The surface we are looking at belongs to an NAD(P)-dependent oxidoreductase from Alphaproteobacteria. It offers an exposed strand, a loop rich in phenylalanines and a short helix, and a 71-residue minibinder lies across all three.

The target's sequence is: MLNIDGGRINDPIAIDPGELAEACAKRGQLVVQFGRPDAYTPAKLSLLNEACRLAPDSLQVRFYGHYQGAFDATMLRHLPEVRDLGVDCLTKILQEEEVGKLPHLKRLIFGVFEFDQPDFLQTIELHKLGSGPIDVRGAI

The binder starts as: DLSGYKGDKYYARLEVEYKDGILDISLILAYKGKVVKSHLKEPVDEENAPKVVKKFVKDVIDELKRKVNAN

Structure prediction before any mutation:
């Protein structure tokens, strides 16, 4: 069961990709966001990734807060289908170059107070939002 | 506010989107008390977008490094 608050799903305990994609279609856009490193696992992110594939124009994934910890961007390896990504880490990010490796990214908000090098920002390749029948129906 | 940022790490805020053939990118980059802010919004063919992003970001990084090295 989805707990939606103001178009946002905060630290969901479980993700059903079909249910989430259907909710995205009904609302036009949703944000699934994680404020703590213990709120997600590789398995949960793989399910979220399937939702990104099913709802390519209407789902943002966001990582924020992580207060006393760092966002480990290697977790993005489990989200190759993400198209709209927010990374608003208040303190630190680890392996930030992983952001530049995302193959389908269309939109990025990146805001980090401390990181080692900006060079990866040169490698971000954005993919245009489709407007034809094939593009409207997503990745397949 | 970035006027007082003095760390030996970078601060960055990047907002970027490519939609309907338009690249819209803004970058604020700060290092060792220096700040560069830049924005670009223009039509770009998809095949050229990576080159435009790379140049935009490189120019910001190079400008920041010049400011840092100028003391």
């Amino acid at each position: 069961m989805l707990n939606i608050d103001g178009g946002r799903i905060n630290d969901p305990i479980a993700i059903d990709p079909g249910e989430l994609a259907e909710a995205c279609a009904k609302r036009g856009q949703l944000v699934v966001q994680f404020g703590r490193p213990d709120a997600y696992t590789p398995a949960k992110l793989s399910l979220l990734n399937e939702a990104c594939r099913l709802a390519p124009d209407s789902l943002q994934v966001r990582f924020y807060g992580h207060y006393q910890g760092a966002f480990d961007a290697t977790m993005l390896r489990h989200l190759p289908e993400v198209r709209d990504l927010g990374v608003d880490c208040l303190t630190k990010i680890l392996q930030e170059e992983e952001v530049g490796k995302l193959p389908h990214l269309k939109r990025l908000i990146f805001g980090v107070f401390e990181f080692d090098q900006p060079d990866f920002l040169q490698t971000i390749e954005l993919h245009k939002l489709g407007s034809g029948p094939i593009d409207v129906r997503g990745a397949i | 506010d970035l006027s007082g940022y003095k760390g030996d790490k970078y601060y960055a805020r990047l907002e970027v989107e490519y939609k309907d053939g338009i690249l819209d990118i803004s970058l604020i980059l700060a290092y060792k008390g220096k700040v560069v802010k830049s924005h670009l919004k223009e039509p770009v063919d998809e095949e050229n977008a990576p080159k435009v992003v790379k140049k935009f970001v490189k120019d910001v990084i190079d400008e920041l490094k010049r400011k840092v090295n100028a003391n």

The binder's first strand pairs with the target's backbone from Lys106 to Val112, while its helix rests against the target near Leu121 and Gln122. Every residue we meet numbered 88 or higher is the target's, and the rest are the binder's.

All structures here are predictions, and each effect on binding is computed from them rather than measured. We compare each candidate with the working design, the best one so far.

## Candidate 1: Lys9Tyr/Leu14Phe

Binder Lys9, in a loop, touches target Glu114 and Phe115 and forms a salt bridge with Asp116. Leu14, on the first strand, makes a backbone hydrogen bond with Phe110.

Computed binding goes down. Phe14 reaches Leu108, Phe110, Leu121 and Ile124, but Tyr9 gives up the salt bridge. Either the lost charge pair or the bulkier ring could be responsible.

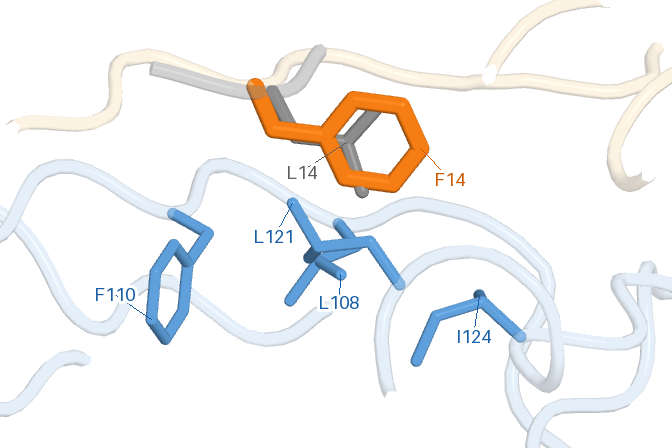
Leu14Phe is shown near Leu108, Phe110, Leu121 and Ile124, with the old side chain gray, the new one orange and target residues blue. In every panel, a dashed line is a polar contact in that particular model; the discussion ignores those that don't recur across predictions.

## Candidate 2: Ala12Leu/Val16Ala

Both positions hydrogen-bond to the target strand through their backbones. Ala12 also touches Phe110 and Phe115, and Val16 touches Leu126.

The result is a large predicted gain, and this becomes the working design. Leu12 extends to Pro118 and Leu121, while Ala16 keeps only its backbone bond. Leucine plausibly fills hydrophobic space that alanine leaves empty, though the two changes are not separated.

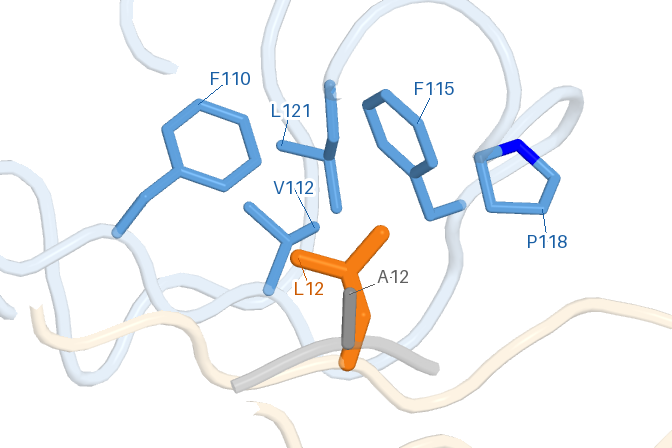
Ala12Leu sits among target Phe110, Val112, Phe115, Pro118 and Leu121.

## Candidate 3: Val57Leu

Val57, on the binder's helix, rests against target Leu121 and Gln122.

Predicted binding is sharply reduced. Leu57 keeps only Leu121, and elsewhere Leu12 loses Pro118 and Tyr18 loses Leu126. The longer side chain may disturb how the helix seats against the target.

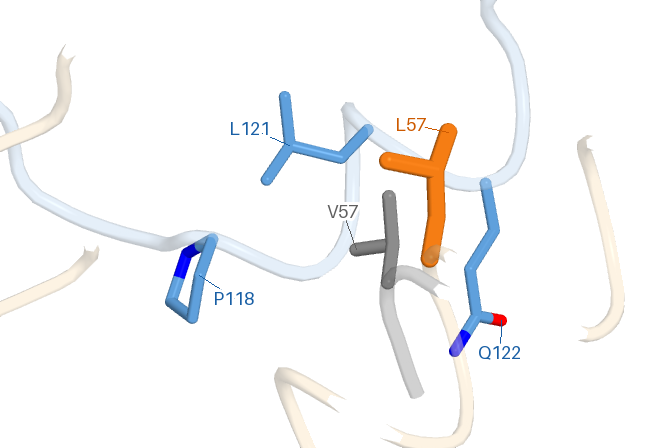
Val57Leu appears with target Pro118, Leu121 and Gln122.

## Candidate 4: Tyr10Phe/Leu12Gln

Tyr10, in the loop before the first strand, bonds to the backbone of target Phe115 and touches both it and Pro118. Leu12 lies against Phe110, Phe115, Pro118 and Leu121.

This pair is predicted to be very harmful. The binder shifts, Phe10 adds Phe120, and Gln12 loses Pro118 and Leu121. A polar amide among hydrophobic side chains is the likelier culprit.

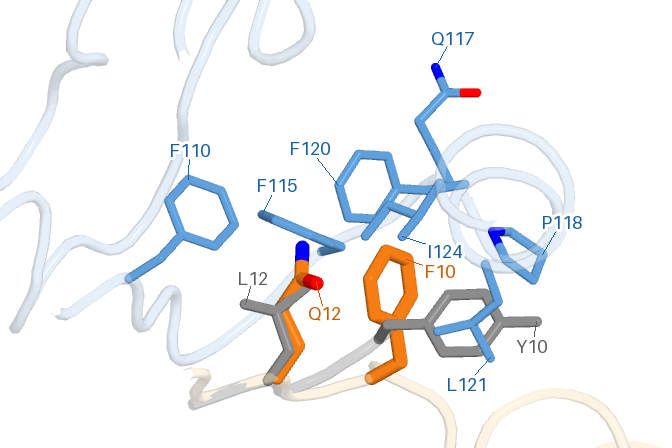
Tyr10Phe/Leu12Gln is shown near target Phe110, Phe115, Pro118 and Phe120, with the old binder laid onto the new pose.

## Candidate 5: Arg13Ala/Tyr18Arg

On the first strand, Arg13 forms a salt bridge with target Asp88. Tyr18 bonds to the backbone of Lys106 and leans on Leu126, His127 and Lys128.

We see a large predicted loss. Ala13 only grazes the target, and Arg18 retains just the backbone bond. A charge pair and an aromatic contact disappear together, and both may matter.

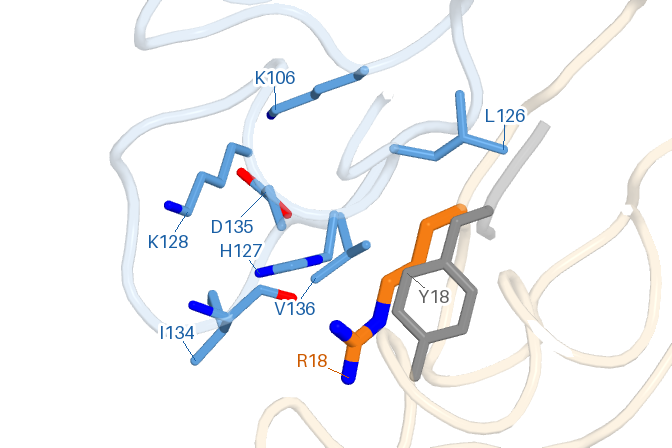
Tyr18Arg is drawn with target Lys106, Leu126, His127 and Lys128.

## Candidate 6: Asp1Ser/Tyr10Gln

Asp1, at the binder's tip, has no lasting contact with the target. Tyr10 still lies against Phe115 and Pro118.

Predicted binding is improved, and we carry both changes forward. The binder moves, and Gln10 hydrogen-bonds to the backbone of Phe113 and Phe115. Leu12 trades Pro118 for Phe120, Tyr31 reaches Phe115, and Lys9 loses its salt bridge. Glutamine probably suits the loop's exposed backbone, although Ser1, still out of contact, could contribute indirectly.

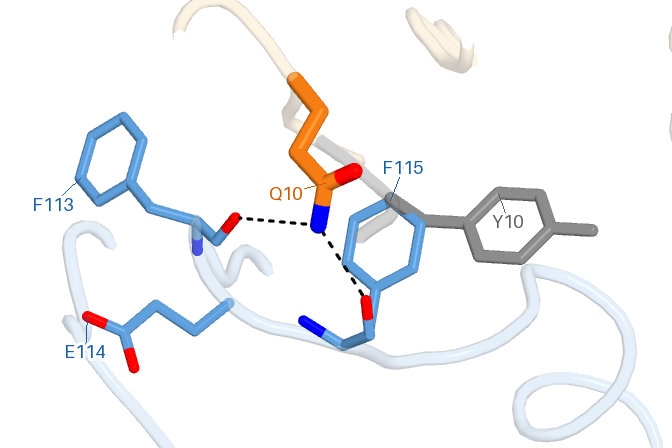
Tyr10Gln appears beside target Phe113, Glu114 and Phe115, with the old binder laid onto the new pose.

## Candidate 7: Gly4Ala

Gly4 lies in the binder's opening loop and makes no steady contact with the target.

The change is predicted to be helpful and joins the working design. Ala4 stays out of contact too, while Pro50 exchanges His127 for Leu126 and Lys128. Alanine may restrain a flexible loop, but the contacts offer no direct explanation.

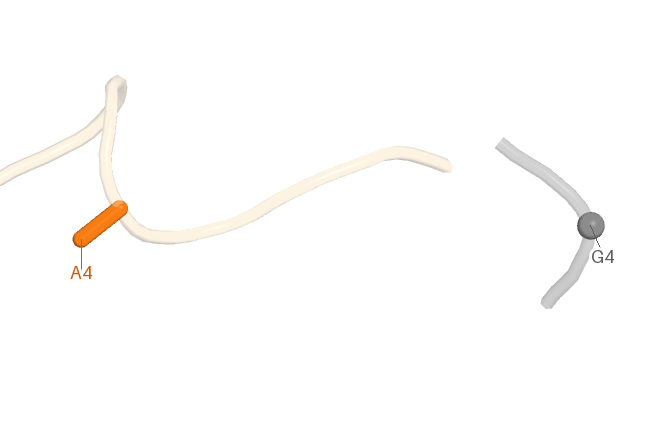
Gly4Ala is shown with the old binder laid onto the new pose and no target residue near enough to draw.

## Candidate 8: Leu12Ile

Binder Leu12 now nestles against target Phe110, Val112, Phe115 and Phe120.

Predicted binding is essentially unchanged, so leucine stays. Ile12 keeps the phenylalanines and swaps Val112 for Pro118 and Leu121. Hydrophobic bulk seems to count for more here than the exact branching.

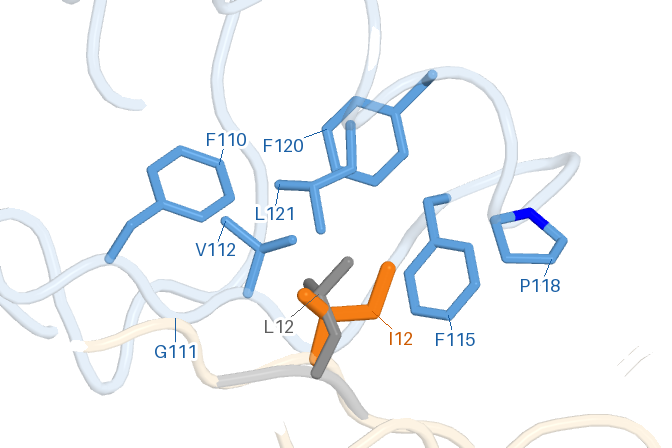
Leu12Ile is surrounded by target Phe110, Val112, Phe115, Pro118, Phe120 and Leu121.

## Candidate 9: Glu15Leu/Ala49Trp

Glu15, on the first strand, touches target Ile109. Ala49, on the helix, just brushes Leu129.

Together they are predicted to destabilize the complex. Leu15 still touches Ile109, and Trp49 merely grazes Leu105. Arg13 loses its salt bridge, and Tyr18 loses Leu129 and Gly130. The added hydrophobic surface apparently buys little packing while unsettling existing contacts.

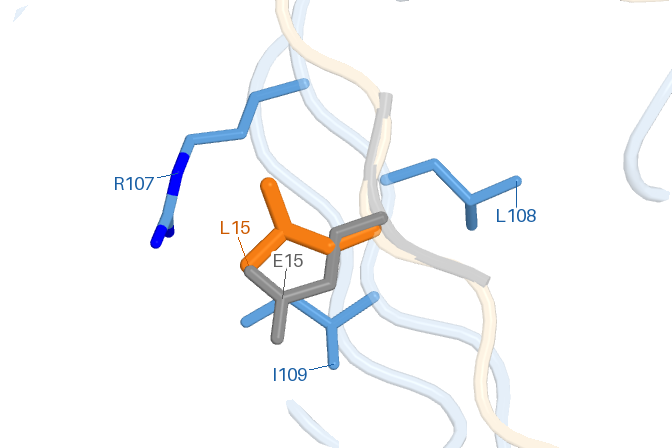
Glu15Leu lies beside target Arg107, Leu108 and Ile109.

## Candidate 10: Glu17Asp/Leu27Asp

Glu17, on the first strand, lies against target Arg107. Leu27, on the second, meets Leu121.

Computed binding goes down steeply. Asp17 keeps Arg107, but Asp27 hardly reaches Leu121. Placing a charge beside that hydrophobic residue is the more probable cause, though neither change is tried alone.

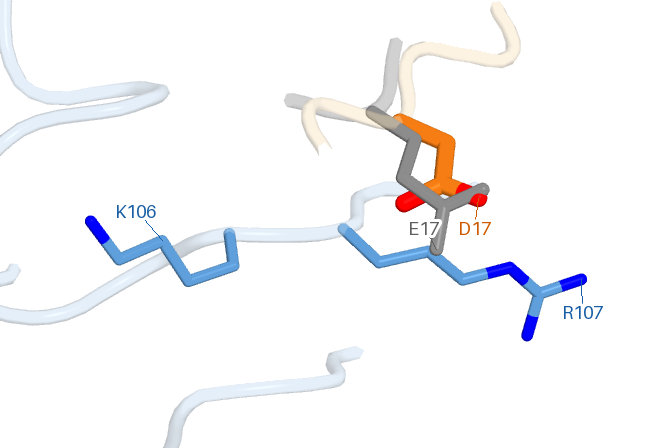
Glu17Asp is shown next to target Lys106 and Arg107.

## Candidate 11: Glu46Arg/Ile61Val

On the binder's helix, Glu46 forms a salt bridge with target Lys128, touches Gly130 and bonds to the backbone of Gly132. Ile61 rests on Asp119 and Gln122.

The outcome is a predicted loss. Arg46 bonds to the backbone of Gly130 and Ser131, while Val61 exchanges Gln122 for Pro118. Reversing the charge removes the pairing with Lys128, which may be costly, but the smaller valine could share the blame.

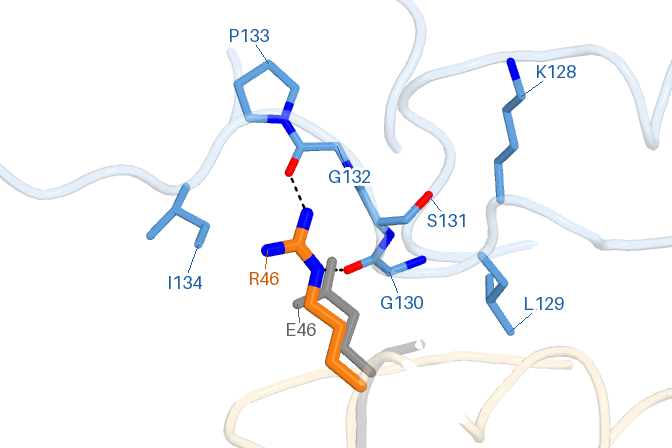
Glu46Arg appears with target Lys128, Gly130, Ser131 and Gly132.

## Candidate 12: Ser1Asp/Tyr31Glu

Ser1 has no stable target contact. Tyr31, on the second strand, covers Phe115, Gln117 and Pro118 and hydrogen-bonds to Gln117 and the backbone of Asp116.

These changes are predicted to destabilize the complex severely. Asp1 only brushes Cys89 and Phe113, and Glu31 holds none of the tyrosine's contacts. Losing a ring that both packs and hydrogen-bonds likely dominates, though Asp1 may contribute.

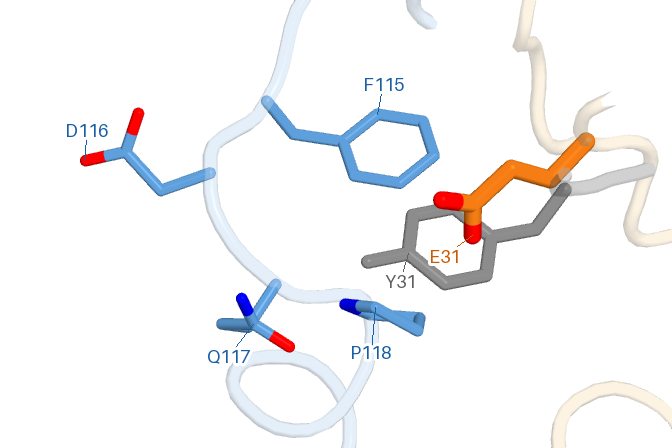
Tyr31Glu is drawn with target Phe115, Asp116, Gln117 and Pro118.

## Candidate 13: Tyr5Glu

Tyr5 sits in the binder's opening loop with no persistent target contact.

Predicted binding is reduced. Glu5 is also out of contact, yet Pro50 loses Lys128 and Val53 loses Leu126. The effect appears indirect, and its cause is unclear.

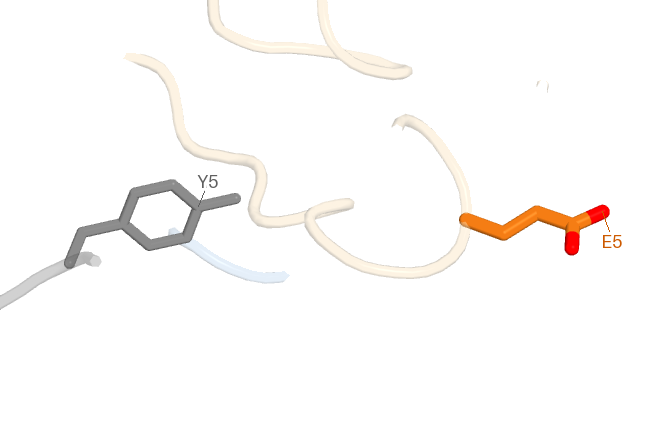
Tyr5Glu is shown with the old binder laid onto the new pose and no target residue within drawing range.

## Candidate 14: Leu12Lys/Pro50Ser

Leu12 touches target Val112 and the phenylalanine cluster. Pro50, on the helix, lies against Leu126 and Lys128.

The pair is predicted to be strongly harmful. Lys12 keeps the phenylalanines but no longer packs against Val112, and Ser50 touches His127 instead of proline's partners. A charge probably fits poorly among these rings, although Ser50 may add to the damage.

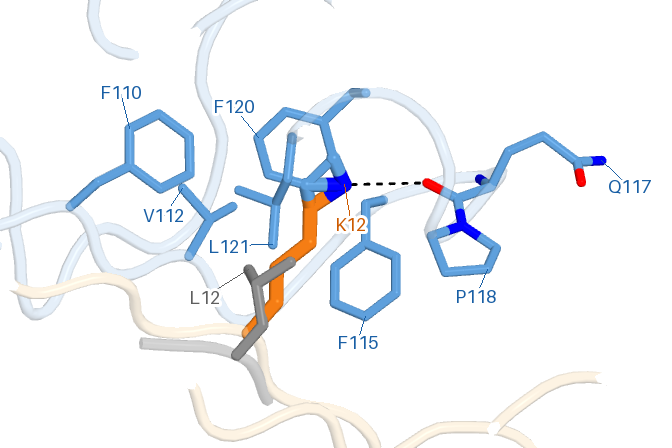
Leu12Lys sits among target Phe110, Val112, Phe115 and Phe120.

## Candidate 15: Tyr18Ser

Binder Tyr18 bonds to the backbone of target Lys106 and now leans on Leu129 and Gly130.

Computed binding goes down. Ser18 keeps Lys106 and Leu129 and hydrogen-bonds to the backbone of Gly130, but Glu46 and Pro50 lose packing contacts. The ring may help organize this end of the interface.

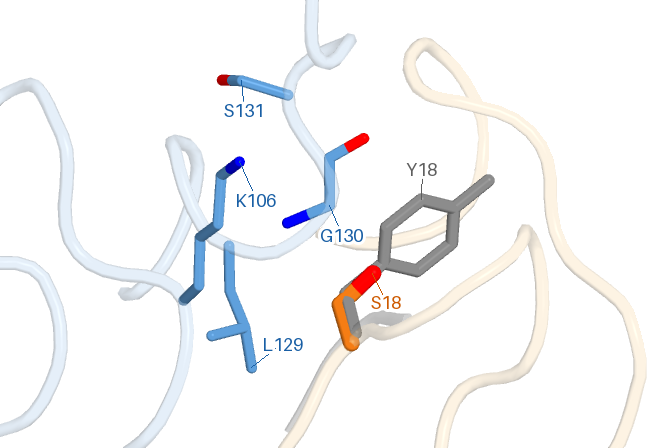
Tyr18Ser appears with target Lys106, Leu129, Gly130 and Ser131.

## Candidate 16: Ile61Met

Ile61, on the binder's helix, touches target Asp119 and Gln122.

This brings a large predicted loss. Met61 keeps both partners and adds Pro118, while Pro50 slips from Lys128 to His127. The contacts do not account for so large a drop, though isoleucine's particular shape may matter.

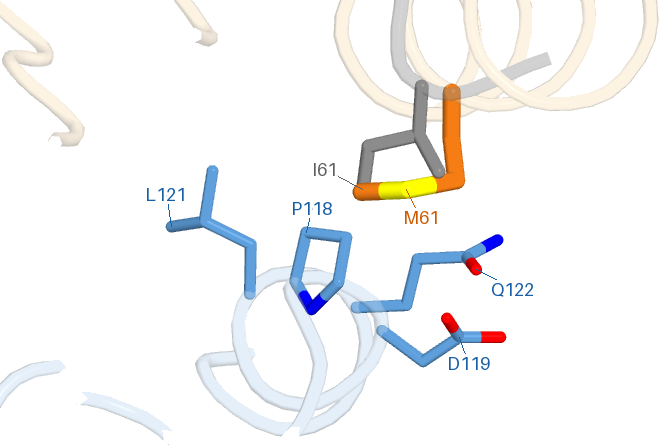
Ile61Met is shown near target Pro118, Asp119, Leu121 and Gln122.

## What this target wants

The best design is candidate 7, which carries Asp1Ser/Gly4Ala/Tyr10Gln/Ala12Leu/Val16Ala. Its predicted binding is far better than the starting design's, and its interface is modelled with confidence.

Its sequence is: SLSAYKGDKQYLRLEAEYKDGILDISLILAYKGKVVKSHLKEPVDEENAPKVVKKFVKDVIDELKRKVNAN

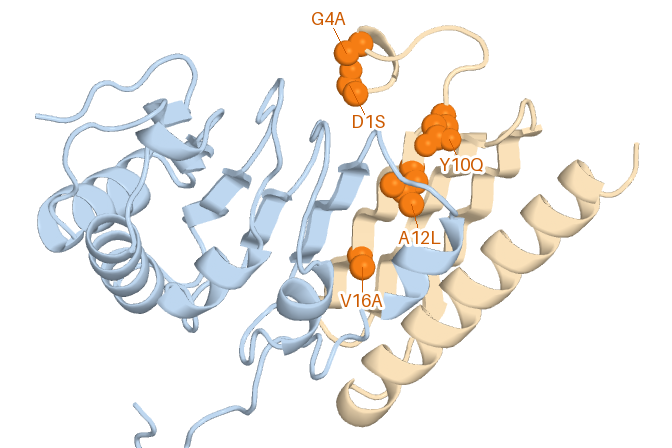
The whole final complex shows the target in pale blue, the binder in pale orange and the side chains that differ from the start as orange spheres.

The predictions favor a binder that pairs with the target strand through the backbone of positions 12, 14, 16 and 18, with leucine or isoleucine at 12 facing the phenylalanine cluster. They favor glutamine at 10 for the loop backbone, tyrosines at 18 and 31, and hydrophobic Leu27 against Leu121. Along the helix, they favor keeping Pro50, Val57 and Ile61. Around the edges, the preferred model pairs binder Arg13, Glu46, Lys54 and Lys65 with target Asp88, Lys128, Glu125 and Asp119, respectively.

The computed results argue against polar or charged side chains at 12 and 27, removing either tyrosine ring, and breaking the charge pairs at 13 and 46, though most of that evidence comes from paired changes. Single changes warn against longer side chains at 57 and 61. Even away from the interface, the predictions prefer alanine to glycine at 4 and tyrosine to glutamate at 5.